The binder covers a surface made of the target's strands, the loops beside them and one flank of a helix, where histidines and exposed phenylalanines lie among several arginines. The target is a winged helix-turn-helix domain-containing protein from Thermoleophilia, and the binder is a 119-residue nanobody. Every structure and outcome here is a computed prediction, and none has been tested by experiment.

Target sequence: MEAATTGQGERLRAGELEVRPDEFLAVAAGERLELTARELELLTALLRRAGRIVSREELHVSVWGAPYRKSDRSVDVYVGKLRQKLEDALPGRRFIHTHFGFGYRLQAEFRP

Starting nanobody: QWQLVESGGGLVQAGGSLRLSCTASGFLIIANDMGWYRQTAGNEREWVAFIYAGGSTVYADSVKGRFTISRDNAKNTVYLQMNSLKPEDTAVYYCAATRYRRGQDDAYWGQGTPVTVSS

Structure prediction before any mutation:
């Protein structure tokens, strides 16, 4: 019988950022990030798709569980909130990049 | 105010090369994510290439291996080197910068530089 990796859930990383979705935990440089449930869900969705441009439609379905409407600004508002918290915690980094007209891409980059 | 001016477009035969330039004023390109888009008549603009403030680059699948985005921070200029050009690369090419804001981000565009690739 293969030994279970008990107590070890999914760990999503980008630079100094780590998210453990099963534990509802986000950590930046060893310190817990205080995210709302929705912010954590959005960050998790982006990290699972790290390196890809993710449309507002895909993010809205993944995080809000409902179809995206063009007038809906929920994704943009929460990206803004999340971006601010990440920059406050890791001021030398930028994580969420806007590809205007296409969506968002998560990738840890230096901020010169 | 943020301004972008593209240059370098023109007529070129398939298989040829062009280098596009985008000079920014009102902001520093090193501090911002910069990109190239293109648009054909009757279609929406499509993403081509980005260079992030930290220097990393990303490309659309249709141009990978043929196009290279780069920058010269001292000249505040972003480049798109386009090699092995195909007729389907024919478009107006736009330089873009994104200004991050709470809520929706703003996009700033140049006037565009037309590229025609003849077969």
């Amino acid at each position: 019988m293969e030994a279970a990796t008990t107590g070890q859930g999914e760990r999503l990383r980008a630079g100094e950022l780590e998210v453990r979705p099963d534990e509802f935990l986000a950590v930046a440089a060893g310190e817990r990030l205080e995210l709302t449930a929705r912010e954590l869900e959005l960050l998790t969705a982006l990290l699972r798709r790290a390196g890809r441009i993710v449309s507002r439609e895909e993010l809205h379905v993944s995080v809000w569980g409902a179809p995206y409407r063009k007038s809906d600004r929920s994704v943009d508002v929460y990206v803004g909130k999340l971006r601010q918290k990440l920059e406050d915690a890791l001021p030398g980094r930028r994580f969420i990049h806007t590809h205007f007209g296409f969506g968002y891409r998560l990738q840890a980059e230096f901020r010169p | 105010q943020w301004q972008l001016v593209e240059s370098g477009g023109g007529l070129v035969q398939a298989g040829g090369s062009l280098r596009l330039s985008c000079t920014a004023s009102g902001f520093l390109i090193i501090a911002n994510d910069m990109g190239w888009y293109r648009q054909t008549a009757g279609n929406e603009r499509e993403w081509v290439a980005f260079i992030y403030a930290g220097g990393s680059t990303v490309y659309a699948d249709s141009v990978k291996g043929r196009f290279t985005i780069s920058r010269d921070n001292a000249k505040n200029t972003v480049y798109l080197q386009m090699n092995s050009l195909k007729p389907e690369d024919t478009a107006v090419y736009y330089c873009a910068a994104t200004r991050y804001r709470r809520g929706q981000d703003d996009a700033y565009w140049g006037q565009g530089t037309p590229v025609t690739v003849s077969s």

Numbering runs sequentially along each chain, without an antibody scheme. At the start, all three of the binder's variable loops take part: Asp33 in CDR1 meets target Arg94 and His97, Tyr52 in CDR2 lies across the strands, and Tyr100 and Asp105 in CDR3 reach target Arg83. Aromatic framework residues cover target Phe100 and Phe102. Each mutant is made from the best design so far, called the reference, and compared with it.

True or false: with p.Ala31Arg + p.Gln104Lys, the binder is no longer predicted to bind as well as the starting design?

Result: False; it is predicted to bind better. In CDR1, Ala31 only grazes target Arg94, and Arg31 grazes target Pro112 instead. In CDR3, Gln104 brushes target Asp76, while Lys104 has no lasting partner. Elsewhere, binder Thr98 and Asp105 shift their packing from target Thr98 to target Phe100, and binder Asp33 loses its salt bridge to target Arg94. Better coverage of the phenylalanine may help, but neither mutation can be credited alone. Both are carried forward.

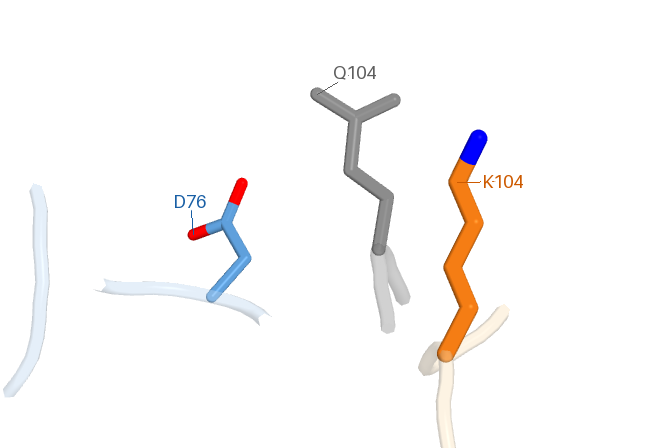
Close-up of p.Gln104Lys near target Asp76, with the old side chain gray, the new one orange and the target blue. The close-ups each come from a single predicted structure, whose polar contacts are dashed; some don't hold up in repeat predictions, and the text doesn't count them.

What verdict would you give p.Gly54Ser for binding the target?

Result: Neutral; predicted binding is flat. Gly54 in CDR2 skims target Glu109 and Phe110, whereas serine rests against both and hydrogen bonds to the glutamate. The extra contacts bring no clear benefit, perhaps because a hydroxyl must give up bonds to water to make them. The reference keeps glycine.

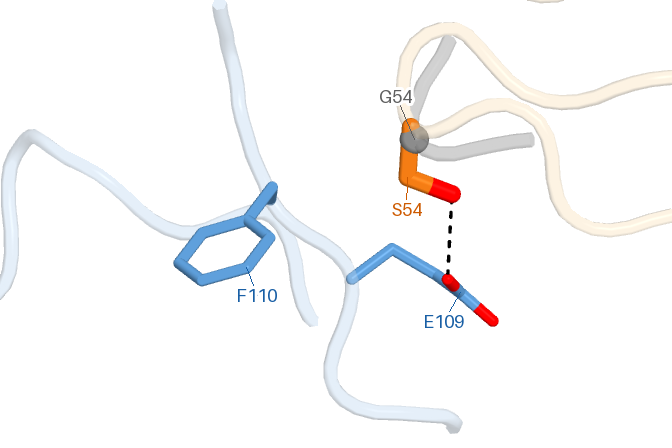
Close-up of p.Gly54Ser with target Glu109 and Phe110.

What's the binding outcome of p.Tyr52Gln?

Result: A large predicted reduction. Tyr52 in CDR2 lies against target His97, His99, Arg105 and Glu109, hydrogen bonding to His99 and Arg105. Glutamine bonds to target Arg105 and Glu109, but loses His99 altogether and no longer packs against Arg105. Binder Ser56 also loses its bond to target Glu109, while binder Asp33 regains its bridge to target Arg94 but sits near the like charge of Glu109. Hydrogen bonds alone apparently cannot replace the broad ring, and tyrosine stays.

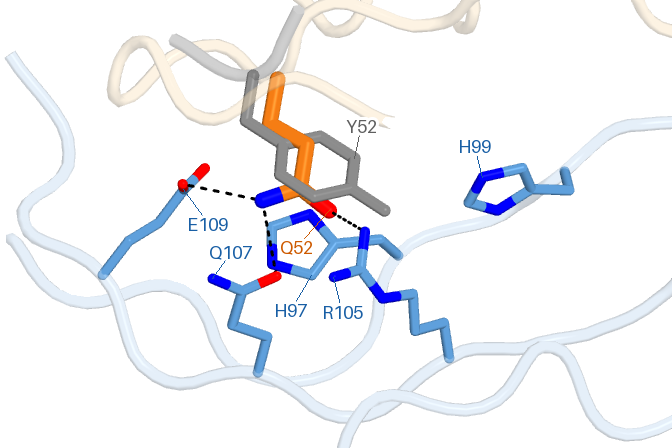
Close-up of p.Tyr52Gln with target His97, His99, Arg105, Gln107 and Glu109.

Does p.Asp33Tyr leave the binder binding better or worse than the reference?

Result: Far worse, as modelled. Asp33 in CDR1 hydrogen bonds to target His97. The mutant cannot be placed reliably on the target, so its contacts are unknown. A bulky ring may simply not fit where a short acid does. The mutation is dropped.

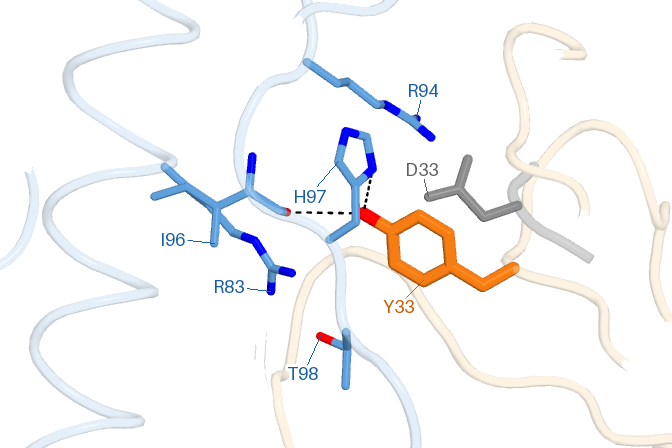
Close-up of p.Asp33Tyr with target Arg83, Arg94, Ile96, His97 and Thr98.

In your view, is p.Asn32Glu a gain or a loss for binding?

Result: Seemingly a gain, by prediction. Asn32 in CDR1 has no stable contact, but the longer, negative glutamate forms salt bridges with target Arg94 and Arg111. Next door, binder Arg31 gains a backbone hydrogen bond with target Arg111 and a bond to the backbone of target Pro112, although this brings two positive side chains close. The acid plausibly offsets this cluster of positive charge. Glu32 joins the reference.

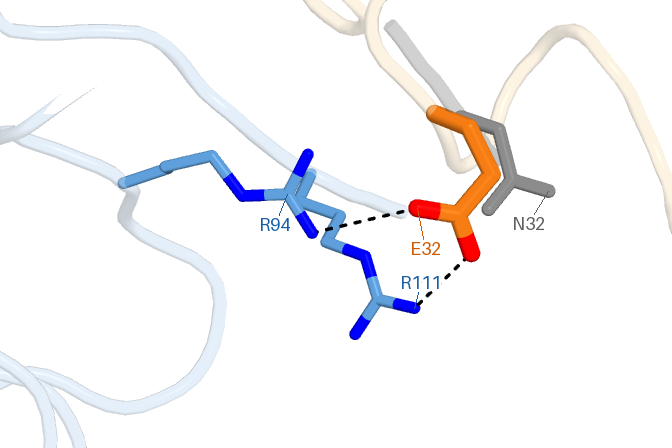
Close-up of p.Asn32Glu with target Arg94 and Arg111.

True or false: p.Arg102Gly makes the nanobody a weaker binder?

Result: False; its computed binding barely shifts. Arg102 in CDR3 has no steady hold on the target, and glycine only brushes target Gly80 in the helix. Even a large side chain can be dispensable when it has no partner. The reference is unchanged.

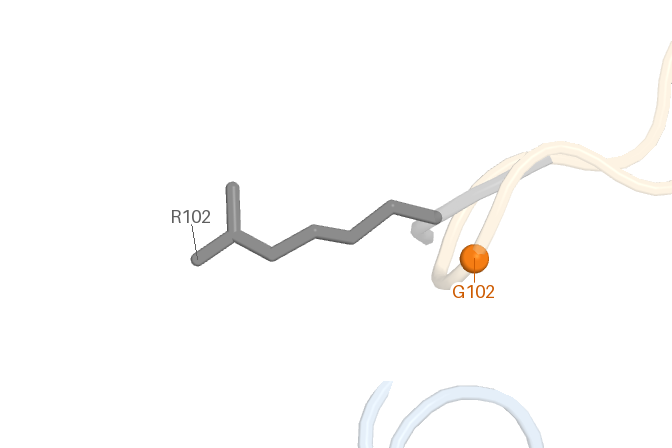
Close-up of p.Arg102Gly, with no target residue near enough to be drawn.

True or false: with p.Asp33Tyr, now beside Glu32, the binder no longer binds as well as the reference?

Result: True; it is predicted to bind far less well. In this reference, binder Asp33 has both a salt bridge to target Arg94 and its hydrogen bond to target His97. Tyrosine again leaves no trustworthy arrangement of the complex, so a neighbouring acid does not appear to rescue it. Asp33 stays.

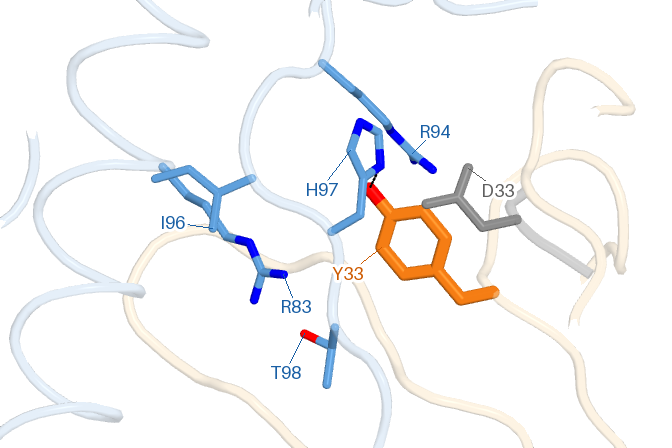
Close-up of p.Asp33Tyr among target Arg83, Arg94, Ile96, His97 and Thr98.

What verdict does p.Gly55Asn deserve?

Result: Neutral; modelled binding holds level. At this CDR2 position, glycine and asparagine alike make only glancing contact with target Glu109. There seems to be room for the amide but little for it to do, and it is not kept.

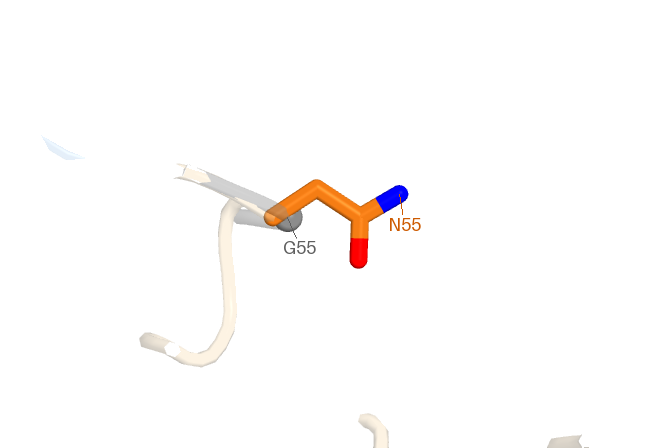
Close-up of p.Gly55Asn, with no target residue within drawing range.

What happens to binding with p.Tyr52Leu + p.Asp105Arg?

Result: A large predicted reduction. Leu52 touches target His97, Gln107 and Glu109 but lacks tyrosine's hydrogen bonds to target His99 and Arg105. In CDR3, Asp105 forms a salt bridge with target Arg83 and a hydrogen bond with target Thr98. Arginine trades these for a bridge to target Asp76, a bond to target Tyr104 and some packing, while approaching the like charge of target Arg56. The new contacts apparently fall short of the lost ones, though the blame cannot be divided. Neither mutation is kept.

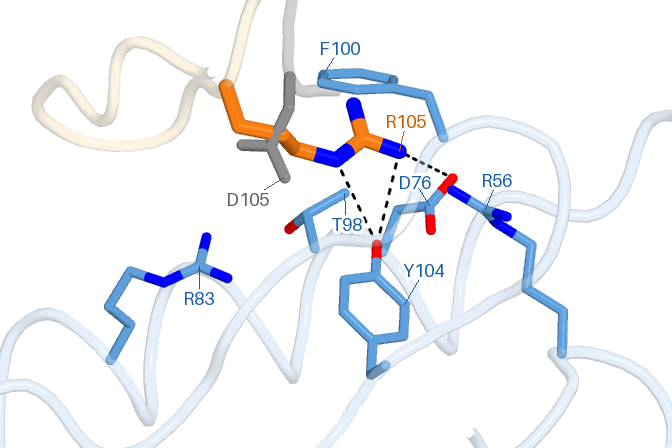
Close-up of p.Asp105Arg with target Arg56, Asp76, Arg83, Thr98, Phe100 and Tyr104.

Can you tell whether p.Val58Asp leaves binding better or worse?

Result: Neither; predicted binding looks about equal. Val58 in CDR2 leans on target Arg105. Aspartate makes a salt bridge with that arginine, but binder Tyr52 stops packing against it. The gain and the loss may cancel, and valine stays.

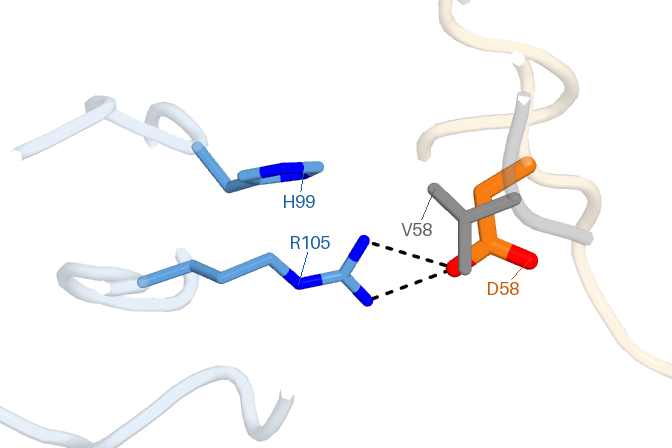
Close-up of p.Val58Asp with target His99 and Arg105.

Would you call p.Tyr52Lys a gain or a loss for binding?

Result: Seemingly a heavy loss, as computed. Tyrosine fits among target His97, His99, Arg105 and Glu109, whereas the lysine mutant finds no dependable placement. A flexible chain probably fills the ring's space poorly, and its positive charge may be unwelcome beside target Arg105. The reference stands.

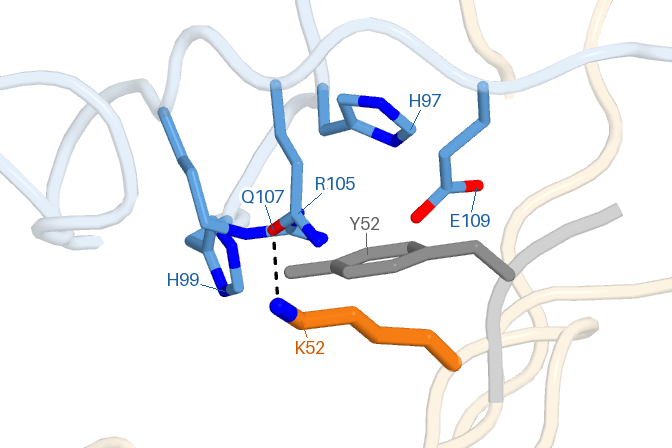
Close-up of p.Tyr52Lys with target His97, His99, Arg105, Gln107 and Glu109.

True or false: p.Tyr52Glu + p.Gly103Tyr makes a weaker binder?

Result: True; it is predicted to be far weaker. Glu52 keeps contact with target His97 and bridges to target Arg105, but loses target His99 and sits near the negative target Glu109. In CDR3, Gly103 grazes target Asp76, and tyrosine merely extends that light touch to target Arg73 and Val77. Binder Arg31 also loses its bond to target Pro112. The single mutants make position 52 the likelier cause, although this pair cannot prove it. Both are discarded.

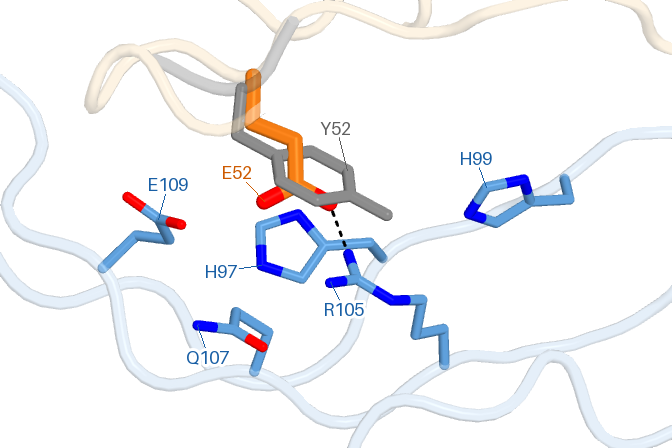
Close-up of p.Tyr52Glu with target His97, His99, Arg105, Gln107 and Glu109.

True or false: with p.Tyr52Gln, now in the presence of Glu32, binding falls short of the reference?

Result: True; the mutant is expected to bind less well, though the drop is smaller than before. Glutamine again bonds to target Arg105 and Glu109 and abandons target His99. Binder Ser56 gains a bond to target Gln107, but binder Ala53 leaves target Arg111, and binder Gly54 loses its backbone bond to target Phe110. The ring may therefore help seat the rest of CDR2. Tyrosine is retained.

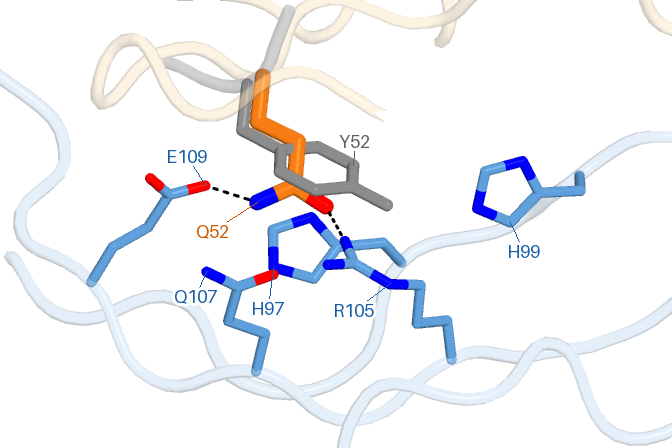
Close-up of p.Tyr52Gln among target His97, His99, Arg105, Gln107 and Glu109.

What verdict would you give p.Glu32Tyr + p.Tyr100His?

Result: Unfavourable; predicted binding goes down sharply. Tyr32 forfeits the salt bridges to target Arg94 and Arg111 and finds no steady substitute, while binder Ile30 and Arg31 lose contacts with the target's tail. In CDR3, Tyr100 lies against target Arg83, Arg94, His97 and Thr98 and bonds to the backbone of that threonine. The smaller histidine retains only the Arg83 contact. Either loss could be costly, and neither mutation is kept.

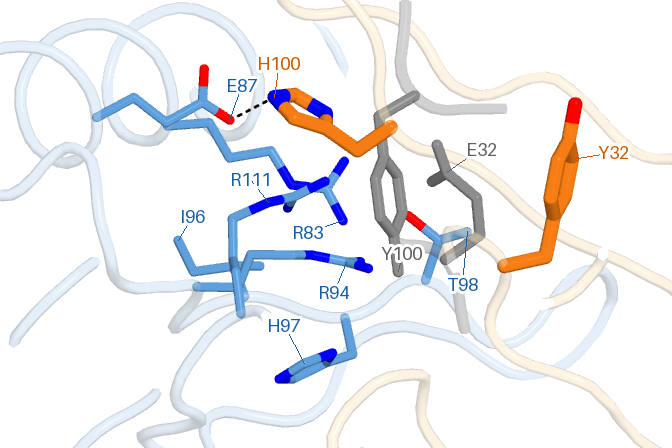
Close-up of p.Glu32Tyr + p.Tyr100His with target residues including Arg83, Arg94, His97, Thr98 and Arg111.

What's the binding outcome of p.Arg31Gln + p.Asp33Asn?

Result: A predicted reduction. Gln31 removes a positive charge from beside target Arg111, but exchanges the bonds to target Arg111 and Pro112 for a backbone bond with target Arg94. Asn33 keeps the hydrogen bond to target His97 but, being neutral, loses the salt bridge to Arg94. Binder Ala53 also parts from target Arg111, and binder Tyr100 loses its bond to target Thr98. Charge at position 33 may matter, but it is not tested alone here. The reference stays.

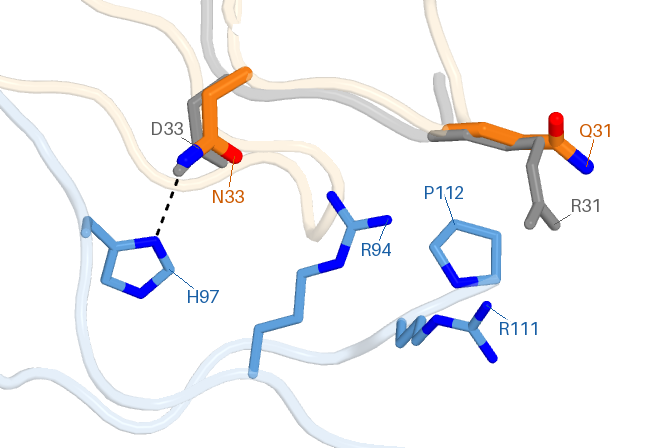
Close-up of p.Arg31Gln + p.Asp33Asn with target Arg94, His97, Arg111 and Pro112.

Does p.Phe50Ser leave the binder binding better or worse than the reference?

Result: Better, by prediction. Phe50 in CDR2 rests against target His99, whereas serine hydrogen bonds to it. The binder's framework Trp47 now both packs against and bonds to the same histidine, and binder Ser56 gains a bond to target Gln107. Removing the ring plausibly lets the histidine settle among partners that satisfy its polar nitrogens. Ser50 is carried forward.

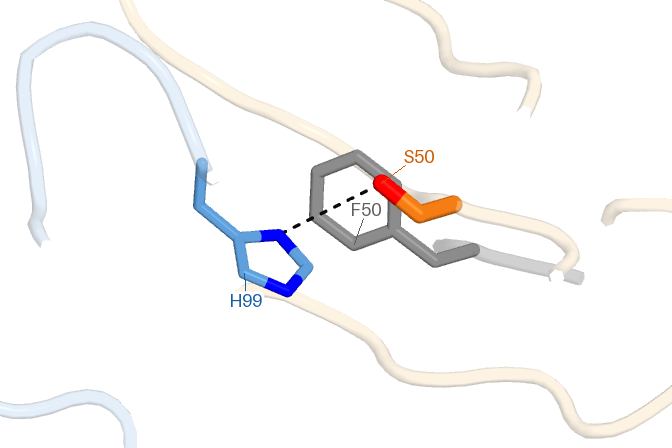
Close-up of p.Phe50Ser with target His99.

The best design overall carries p.Ala31Arg + p.Asn32Glu + p.Phe50Ser + p.Gln104Lys. It is predicted to bind far better than the start, through a confidently modelled interface.

Final sequence: QWQLVESGGGLVQAGGSLRLSCTASGFLIIREDMGWYRQTAGNEREWVASIYAGGSTVYADSVKGRFTISRDNAKNTVYLQMNSLKPEDTAVYYCAATRYRRGKDDAYWGQGTPVTVSS

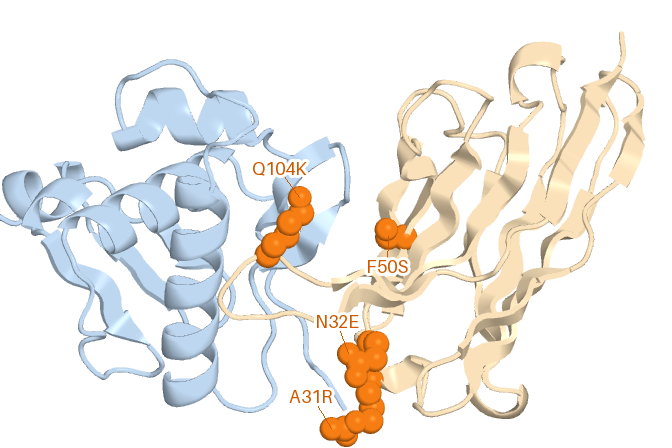
The whole final complex, with the target pale blue, the binder pale orange and side chains that differ from the start as orange spheres.

What, then, does this target want from a binder? The predictions favour acids in CDR1, with Glu32 pairing with target Arg94 and Arg111, and Asp33 with target Arg94 and His97. In CDR2 they favour tyrosine at 52, which supplies both packing and hydrogen bonds across the strands, and a small polar serine at 50, which shares target His99 with binder Trp47. The favoured design also keeps Tyr100 and Asp105 against target Arg83, Arg31 at the target's tail and Lys104 by the helix, though these positions are changed only in pairs. Its framework cover of target Phe100 and Phe102 is never mutated.

The predictions argue against trading binder Tyr52 for a non-aromatic side chain, placing a bulky ring at 33 and, less certainly, removing either CDR1 acid. Binder positions 54, 55, 58 and 102 tolerate the mutations tried without gaining from them, so a new hydrogen bond or salt bridge is best judged together with whatever it displaces.